# Shaping a minibinder against a mycobacterial MerR-type protein

The target, an HTH MerR-type domain-containing protein from Mycobacterium: MDKTDLFTVSELANRSGFAASAIRFYESQGLITASRTAGGQRRFERQMLRRLAFIRAARNVGLSLDEVAAALAKLPDGRTPTRADWTRLSKDWRARLDGQIAGLVALRDNLDSAGFVRWLRGDGEGMVVSMRSKARRWSGWVR

The starting minibinder, 65 residues long: ESRKERALKIVESLMEQVEEEGEEVFASDDDDDDDDDDDDKFIYRMSLLAILLTLRKILKLAIAQ

A model of the two together, with the target as the first chain:
């Protein structure tokens, strides 16, 4: 494939596995970029395939769009990622996920304590009651 | 050692392999400017890493119960 090849939205969708609407959305959010033809049609450079694969992985891991944007800014651009680049990415995302796990475990433990029951009765805090109704099953929270 | 803990160890071992494969074993002597293979490798490794991270999360949550 020639380095100067540009993809239409349809071609990028086919190659990336994203719907064309998702590609247009990510462009509108600044996560990918397109040039325009004289007729105003979007054209995407080949490297947008890498950015879309990164977006898919980051979203699957649970990053918000803002977090994806920040992570994309750190992604090596124009060079092959090194072992250190992959290790740093893996470490960062592991730490984020482990933090989420620790938070959920702490929440579960607080729901079972006598302190949680007293807290509900003492303040009537809506967040605690809301968490209790949503924490009916831990598996329902972890999806 | 439970099946869940054994599975977690396997997933973590696979993650180490993905990280190690991030370095080319022998940087290609073929310094061609065609990087279509590099894109495919990036896409594959990114997808695999995301899958392994997701499995690790699921297993850690299951063990914590």
């Amino acid at each position: 494939m020639d380095k100067t090849d540009l993809f239409t939205v349809s071609e990028l969708a086919n190659r990336s596995g994203f719907a064309a609407s998702a590609i247009r959305f990510y462009e509108s959010q600044g996560l990918i970029t397109a040039s325009r033809t004289a007729g105003g049609q979007r054209r995407f450079e080949r490297q947008m395939l890498r950015r879309l694969a990164f977006i898919r992985a980051a979203r699957n891991v649970g990053l918000s769009l803002d977090e994806v944007a920040a992570a994309l800014a750190k992604l090596p651009d124009g060079r092959t990622p090194t072992r250190a680049d992959w290790t740093r990415l893996s470490k960062d995302w592991r730490a984020r996920l482990d933090g989420q796990i620790a938070g959920l475990v702490a929440l579960r433990d607080n729901l079972d304590s006598a302190g949680f029951v007293r807290w509900l009765r003492g303040d009537g805090e809506g967040m605690v009651v809301s968490m209790r109704s949503k924490a009916r099953r831990w598996s329902g929270w972890v999806r | 050692e439970s099946r869940k803990e054994r599975a977690l160890k396997i997933v973590e071992s696979l993650m180490e392999q993905v990280e190690e494969e991030g370095e080319e074993v022998f940087a290609s002597d073929d310094d061609d400017d065609d990087d279509d293979d590099d894109d495919d490798k990036f896409i594959y490794r990114m997808s695999l890493l995301a899958i392994l991270l997701t499995l690790r999360k699921i297993l850690k949550l299951a063990i914590a119960q």

The site is mostly helical. Its nonpolar residues include Ala53, Ala57, Trp86, Trp93, Leu97 and Ile101, and its arginines include Arg15, Arg46, Arg50, Arg83 and Arg94. The binder lays its second helix along this surface, with its first helix alongside.

Every structure and effect on binding here is a computed best guess, not a measurement. Each trial makes one or more swaps in the parent, the best binder so far.

## Charged side chains along the two helices

Against the target, histidine in place of Arg45, leucine in place of Arg56 and arginine in place of Lys57 make for a far worse predicted binder. In the parent, Arg45 rests on the target's Trp86, Arg56 forms a salt bridge with its Asp98, and Lys57 hydrogen-bonds to its Gln100. Leucine cannot keep that bridge, but the variant has no reliable pose to show which swap matters.

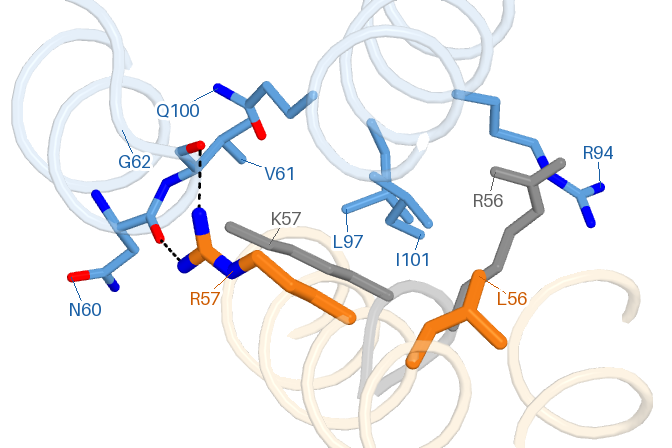
Arginine for Lys57 and leucine for Arg56 near the target's Arg94, Leu97 and Gln100, with old side chains gray, new ones orange and target residues blue. Throughout, dashed lines are the polar contacts of just the one model drawn; the text goes by what most predictions agree on, which may be fewer bonds.

The binder bearing aspartate in place of Glu23 is predicted to outperform the parent, and replaces it. Glutamate lies against the target's Arg83, while the shorter aspartate keeps the charge but finds no lasting partner. The contacts don't explain the gain.

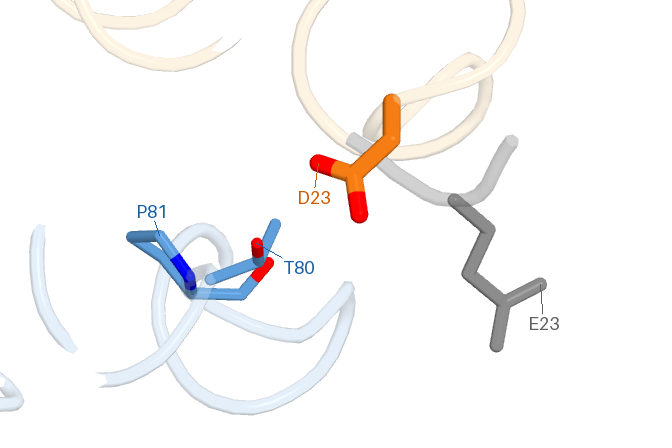
Aspartate for Glu23 near the target's Thr80 and Pro81, with the old binder laid onto the new pose.

Should the binder carry alanine in place of Lys9, asparagine in place of Asp40 and tyrosine in place of Leu49, its predicted affinity falls sharply. Lys9 has no regular target contact and Asp40 only grazes it, but Leu49 nestles against the target's Trp86, Leu89 and Ser90. A bulky, polar-tipped ring may fit poorly there.

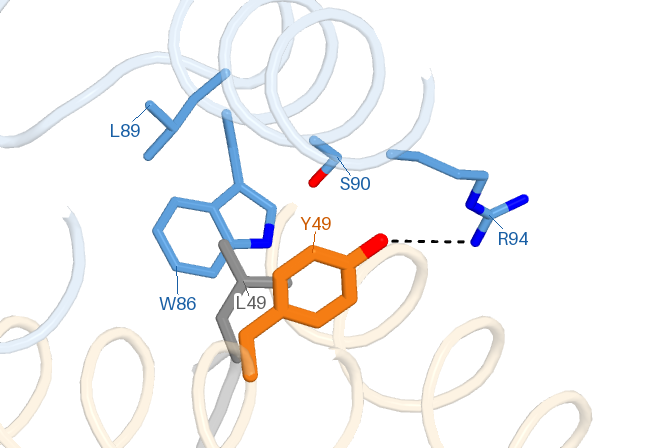
Tyrosine for Leu49 beside the target's Trp86, Leu89 and Ser90.

Asparagine in place of Asp39, serine in place of Arg45 and arginine in place of Lys57 make for a much worse binder in the prediction. Asp39 pairs with the target's Arg46 and Arg50, and neutral asparagine cannot form those salt bridges. Serine is also probably too short to reach the target's Trp86 as Arg45 does.

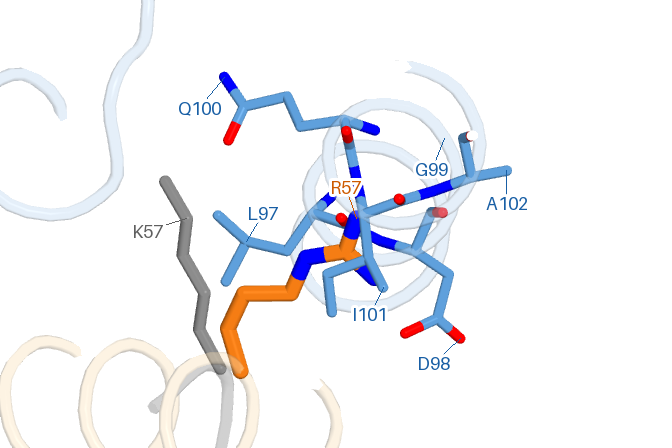
Arginine for Lys57 near the target's Gln100 and Ile101, with the variant laid onto the parent's pose.

The binder bearing aspartate in place of Glu19, glutamate in place of Asp38 and arginine in place of Lys57 is expected to underperform the parent badly. Every charge is preserved, but reach and shape change. Glu19 stretches to the target's Ser90 and Arg94, which aspartate may not manage, while Asp38 is peripheral. Arginine at 57 has now featured in three large losses, though never alone.

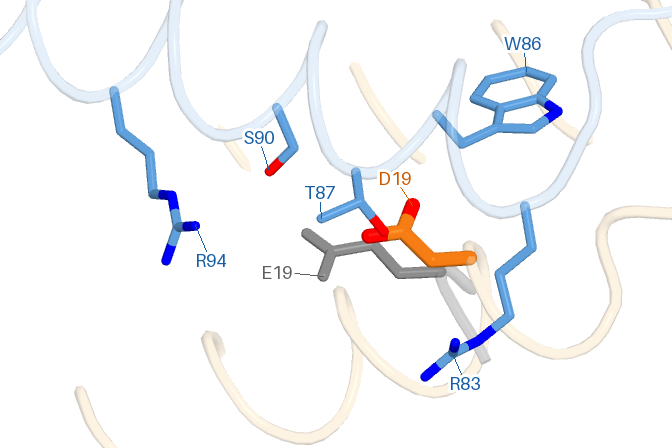
Aspartate for Glu19 among the target's Thr87, Ser90 and Arg94.

## The surface from Trp86 to Ile101

Should the binder carry alanine in place of Ser28, proline in place of Asp35 and tyrosine in place of Lys57, its predicted affinity rises, and all three swaps go forward. Tyrosine gives up lysine's hydrogen bond to the target's Gln100 and lies on its Leu97 and Ile101, a plausible home for an aromatic ring, although the binder's Leu61 loses its hold on Ile101. Pro35 gains contact with the target's Arg46, and position 28 stays clear. Either new contact could contribute.

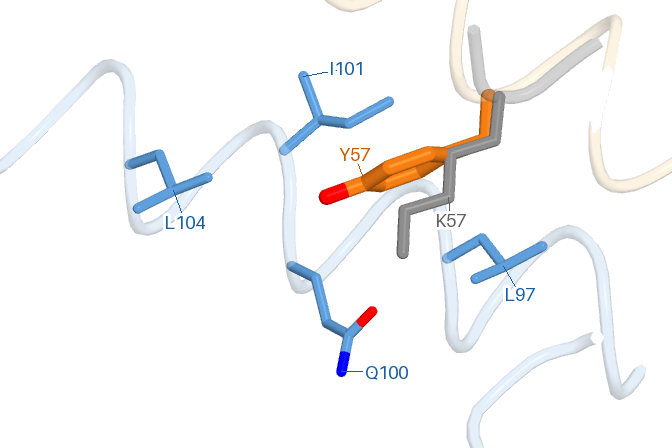
Tyrosine for Lys57 beside the target's Leu97, Gln100 and Ile101.

Arginine in place of Glu19, tyrosine in place of Asp36 and tyrosine in place of Leu53 make for a far poorer modelled binder. The first puts a positive charge where glutamate pairs with the target's Arg94, and the second removes the acid bridging its Arg15 and Arg46. The third may crowd the target's Trp93, Arg94 and Leu97, where leucine sits.

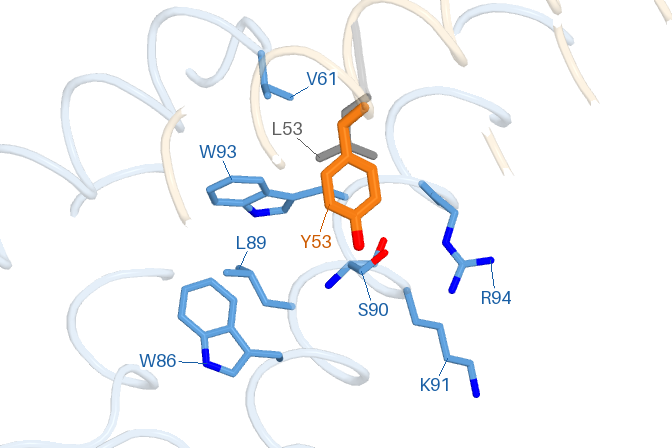
Tyrosine for Leu53 near the target's Trp93 and Arg94, with the variant laid onto the parent's pose.

The binder bearing isoleucine in place of Glu24, glutamate in place of Ala50 and valine in place of Leu53 is predicted to fall far behind the parent. Glu24 has no steady partner on the target. Ala50 faces the target's Ala57, probably a cramped spot for a long, charged side chain, and valine may fall short of the surface Leu53 covers.

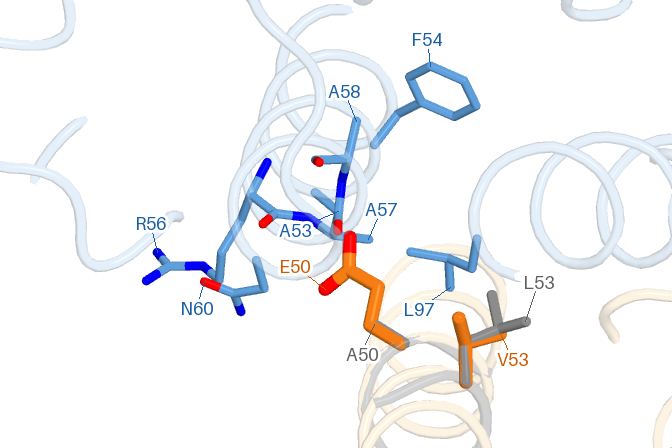
Valine for Leu53 and glutamate for Ala50 near the target's Ala57 and Leu97, with the variant laid onto the parent's pose.

Should the binder carry isoleucine in place of Glu19, lysine in place of Glu20 and histidine in place of Leu49, its computed affinity drops steeply. Isoleucine cannot reproduce Glu19's polar bonds to the target's Ser90 and Arg94, and lysine brings a like charge near its Arg83. Histidine puts a polar ring where leucine meets the target's Trp86 and Leu89. Any of these could hurt.

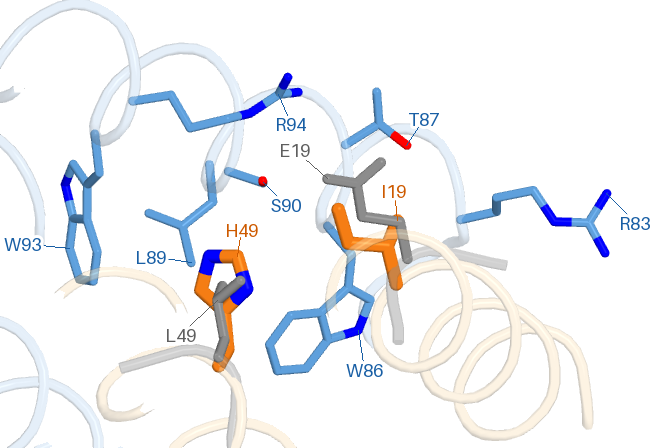
Isoleucine for Glu19 and histidine for Leu49 near the target's Trp86, Ser90 and Arg94, with the variant laid onto the parent's pose.

Phenylalanine in place of Leu53, serine in place of Leu61 and glutamate in place of Gln65 make for a much weaker predicted binder. Leu61 and Gln65 only brush the target, so suspicion falls on Leu53, set against the target's Trp93, Arg94 and Leu97. Larger and smaller replacements have both accompanied large losses, which suggests that leucine's shape matters.

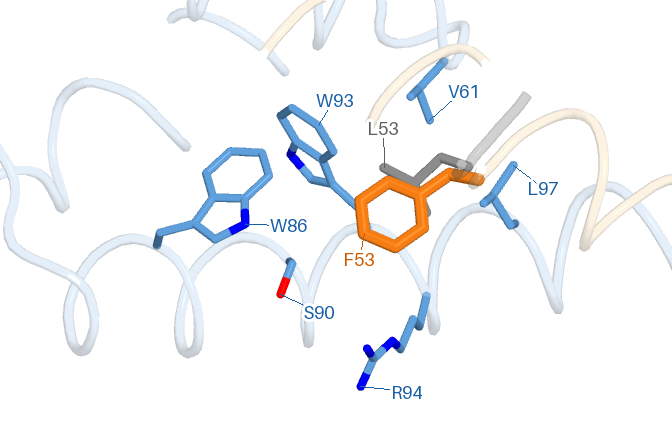
Phenylalanine for Leu53 among the target's Trp93, Arg94 and Leu97.

## Around the target's Ala53, Arg56 and Ala57

The binder bearing asparagine in place of Asp38, serine in place of Ala50 and valine in place of Thr54 is predicted to beat the parent, and takes over. Serine, far smaller than the glutamate tried earlier, still fits against the target's Ala57. Val54 lightly touches the target's Asn60 and Val61, where threonine made no steady contact, and position 38 still just grazes its Arg50. The binder's Asp39 also settles onto the target's Arg46 and Leu49. No one swap can claim the gain.

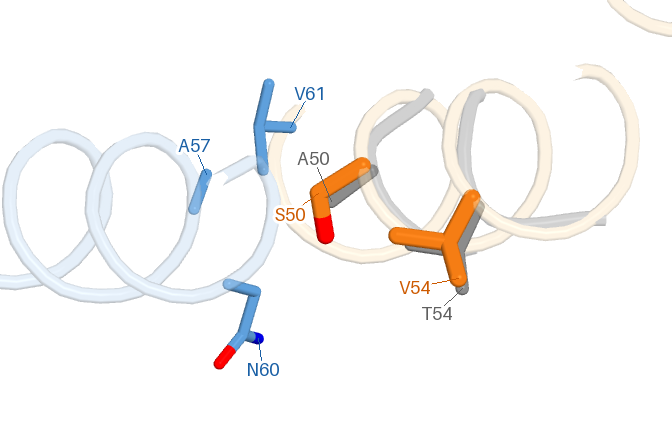
Serine for Ala50 and valine for Thr54 beside the target's Ala57, Asn60 and Val61.

Should the binder carry proline in place of Phe26, glycine in place of Ala27 and aspartate in place of Ser47, its expected affinity rises, giving a new parent. Serine had no regular partner, whereas Asp47 forms a salt bridge with the target's Arg56. That is the likeliest explanation, although the two loop swaps, which make no steady target contact, could act through backbone shape.

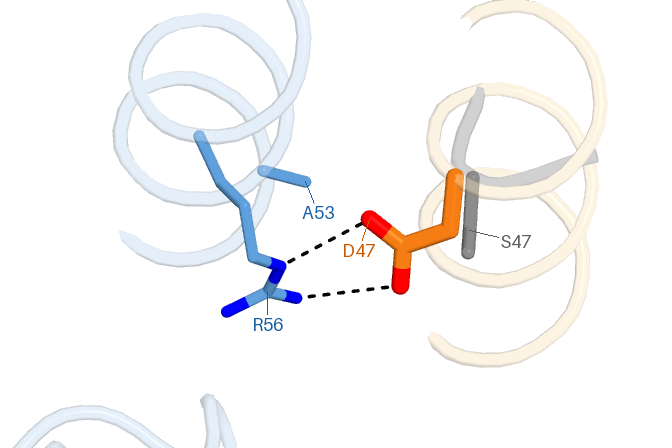
Aspartate for Ser47 beside the target's Ala53 and Arg56.

Alanine in place of Leu14 makes for an essentially unchanged predicted binder, so the parent stays. Neither side chain engages the target, which fits the outcome.

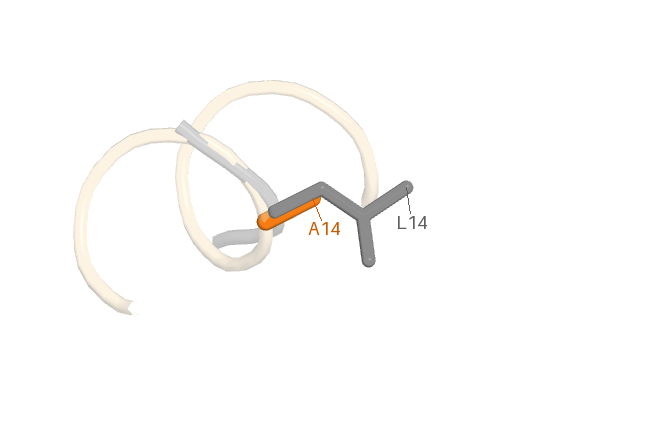
Alanine for Leu14, with no target residue close enough to draw.

The binder bearing alanine in place of Glu20, phenylalanine in place of Met46 and glutamate in place of Ala64 is predicted to trail the parent by a wide margin. Flexible Met46 fits among the target's Ala53, Phe54, Ala57, Trp86 and Leu89, where a rigid ring may not. Glu20 only skims the target's Arg83, and Ala64 bonds to its Arg108 through the backbone, so Met46 is the natural suspect.

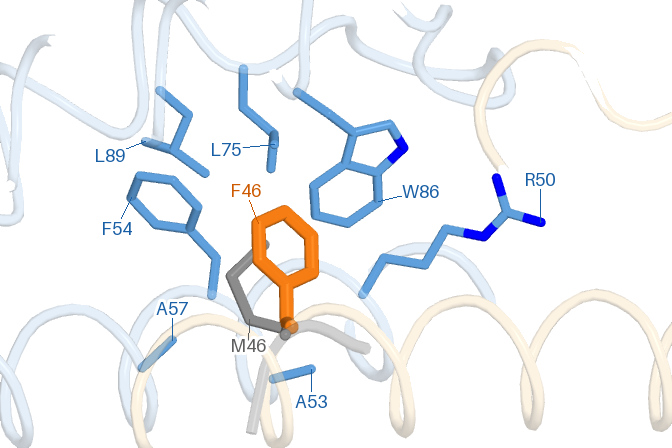
Phenylalanine for Met46 among the target's Ala53, Phe54, Trp86 and Leu89.

## The arginines from Arg15 to Arg83

Should the binder carry leucine in place of Gly22, leucine in place of Asp23 and histidine in place of Leu49, its predicted affinity falls a long way. In this parent, Asp23 forms a salt bridge and a hydrogen bond with the target's Arg83, while neither new leucine holds any contact. His49 trades packing on the target's Trp86 and Leu89 for a hydrogen bond to its Ser90. The binder's Glu19 and Arg45 also let go of the target's Thr87 and Trp86, respectively. One new hydrogen bond seems poor compensation.

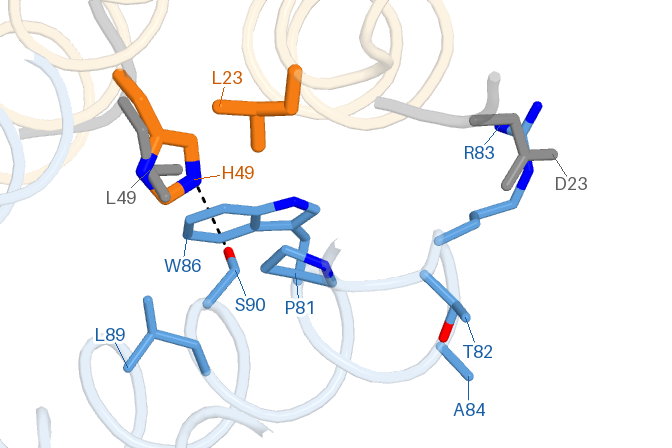
Histidine for Leu49 and leucine for Asp23 near the target's Arg83, Trp86 and Ser90.

Lysine in place of Asp40 makes for about the same predicted binder, and the parent is kept. The salt bridge to the target's Arg15 disappears, as do Asp36's backbone bond and packing there and Glu19's hydrogen bond to the target's Thr87. Since even a charge reversal is tolerated, Asp40's bridge appears dispensable.

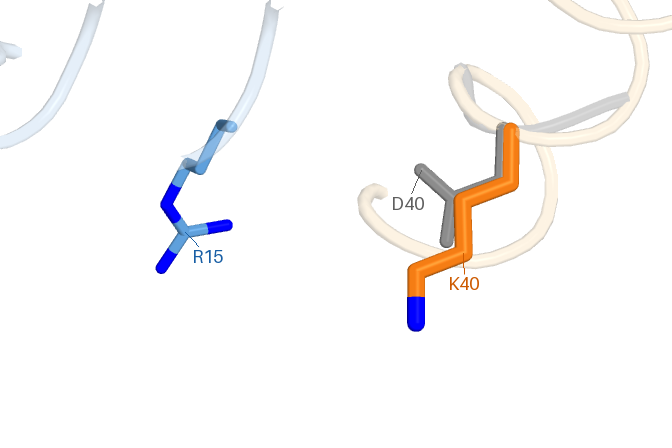
Lysine for Asp40 near the target's Arg15.

The binder bearing glutamine in place of Asn38, proline in place of Asp39 and glutamine in place of Arg56 is expected to do far worse than the parent. Asn38 is marginal, but the other swaps remove Asp39's salt bridges to the target's Arg46 and Arg50, and Arg56's to its Asp98. Proline may also distort the helix. With no dependable pose, these effects cannot be separated.

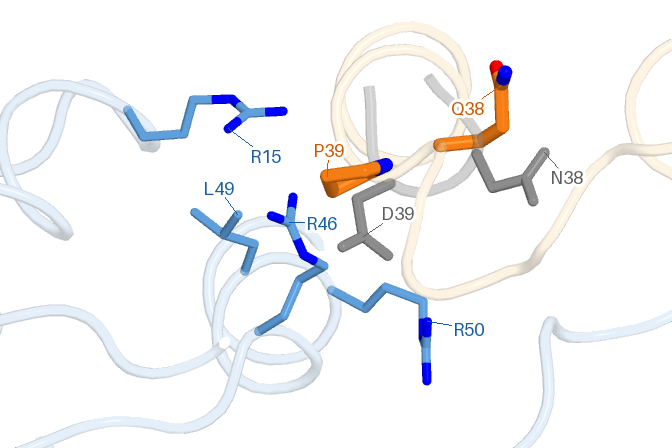
Proline for Asp39 and glutamine for Asn38 near the target's Arg46, Leu49 and Arg50.

Should the binder carry isoleucine in place of Met15, leucine in place of Gly22 and isoleucine in place of Val25, its predicted affinity rises, and the swaps are kept. The new side chains touch the target only lightly: Ile15 at Arg94, where methionine packed, Leu22 at Arg83, and Ile25 at Arg50 and Arg83. Elsewhere, Pro26's backbone gains a hydrogen bond to the target's Arg50, and Ser50 gains one to its Asn60. Against that, Glu19, Phe42 and Arg45 lose some packing, and the binder's Arg56 nears the like-charged Arg94 of the target. A small repositioning may explain the gain. Leu22's presence here suggests that the earlier loss involving it owed more to the swaps at 23 and 49.

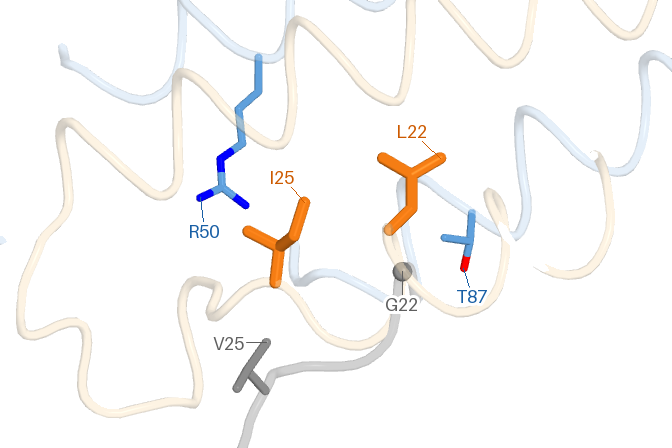
Leucine for Gly22 and isoleucine for Val25 near the target's Arg50 and Thr87, with the old binder laid onto the new pose.

## What this target wants

That last variant is the best overall, predicted to bind far better than the start and with a confidently modelled interface: ESRKERALKIVESLIEQVEEELDEIPGADDDDDDPDDNDDKFIYRMDLLSILLVLRYILKLAIAQ

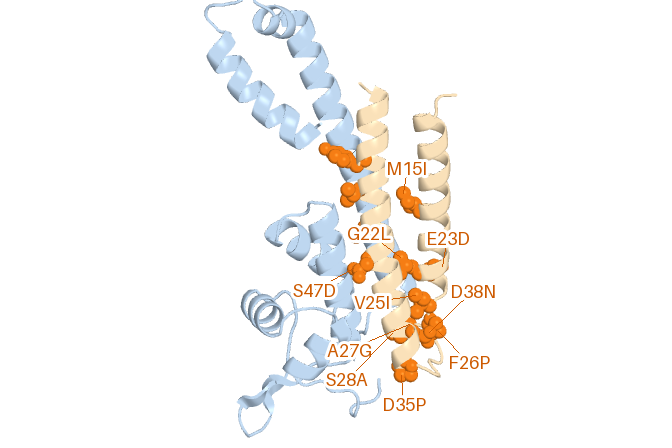
The final complex, with the target pale blue, the binder pale orange and side chains that differ from the start as orange spheres.

The predictions favor a nonpolar stripe along the binder's second helix. Phe42, Ile43, Met46 and Leu53 cover the target from Ala53 and Ala57 across to Trp86 and Trp93, and Tyr57 extends the stripe over its Leu97 and Ile101. Position 50 seems to need something small, such as serine. Leucine looks safest at 49, although it makes no firm contact in the final pose.

Around that stripe, the predictions favor complementary charges. The binder's Glu19, Asp36, Asp39 and Asp47 pair with target arginines, Asp23 stays by the target's Arg83, and the binder's Arg56 and Lys60 meet its Asp98. Positions 14 and 40 each tolerate the swap tried there alone.

The changes to avoid are rings at binder positions 46, 49 and 53, a shorter side chain at 53, a long acid at 50, arginine at 57, replacing Glu19 or Arg45, and removing the charge at 23, 36, 39 or 56. Each was tried only alongside other swaps, so these cautions remain inferences from the predictions.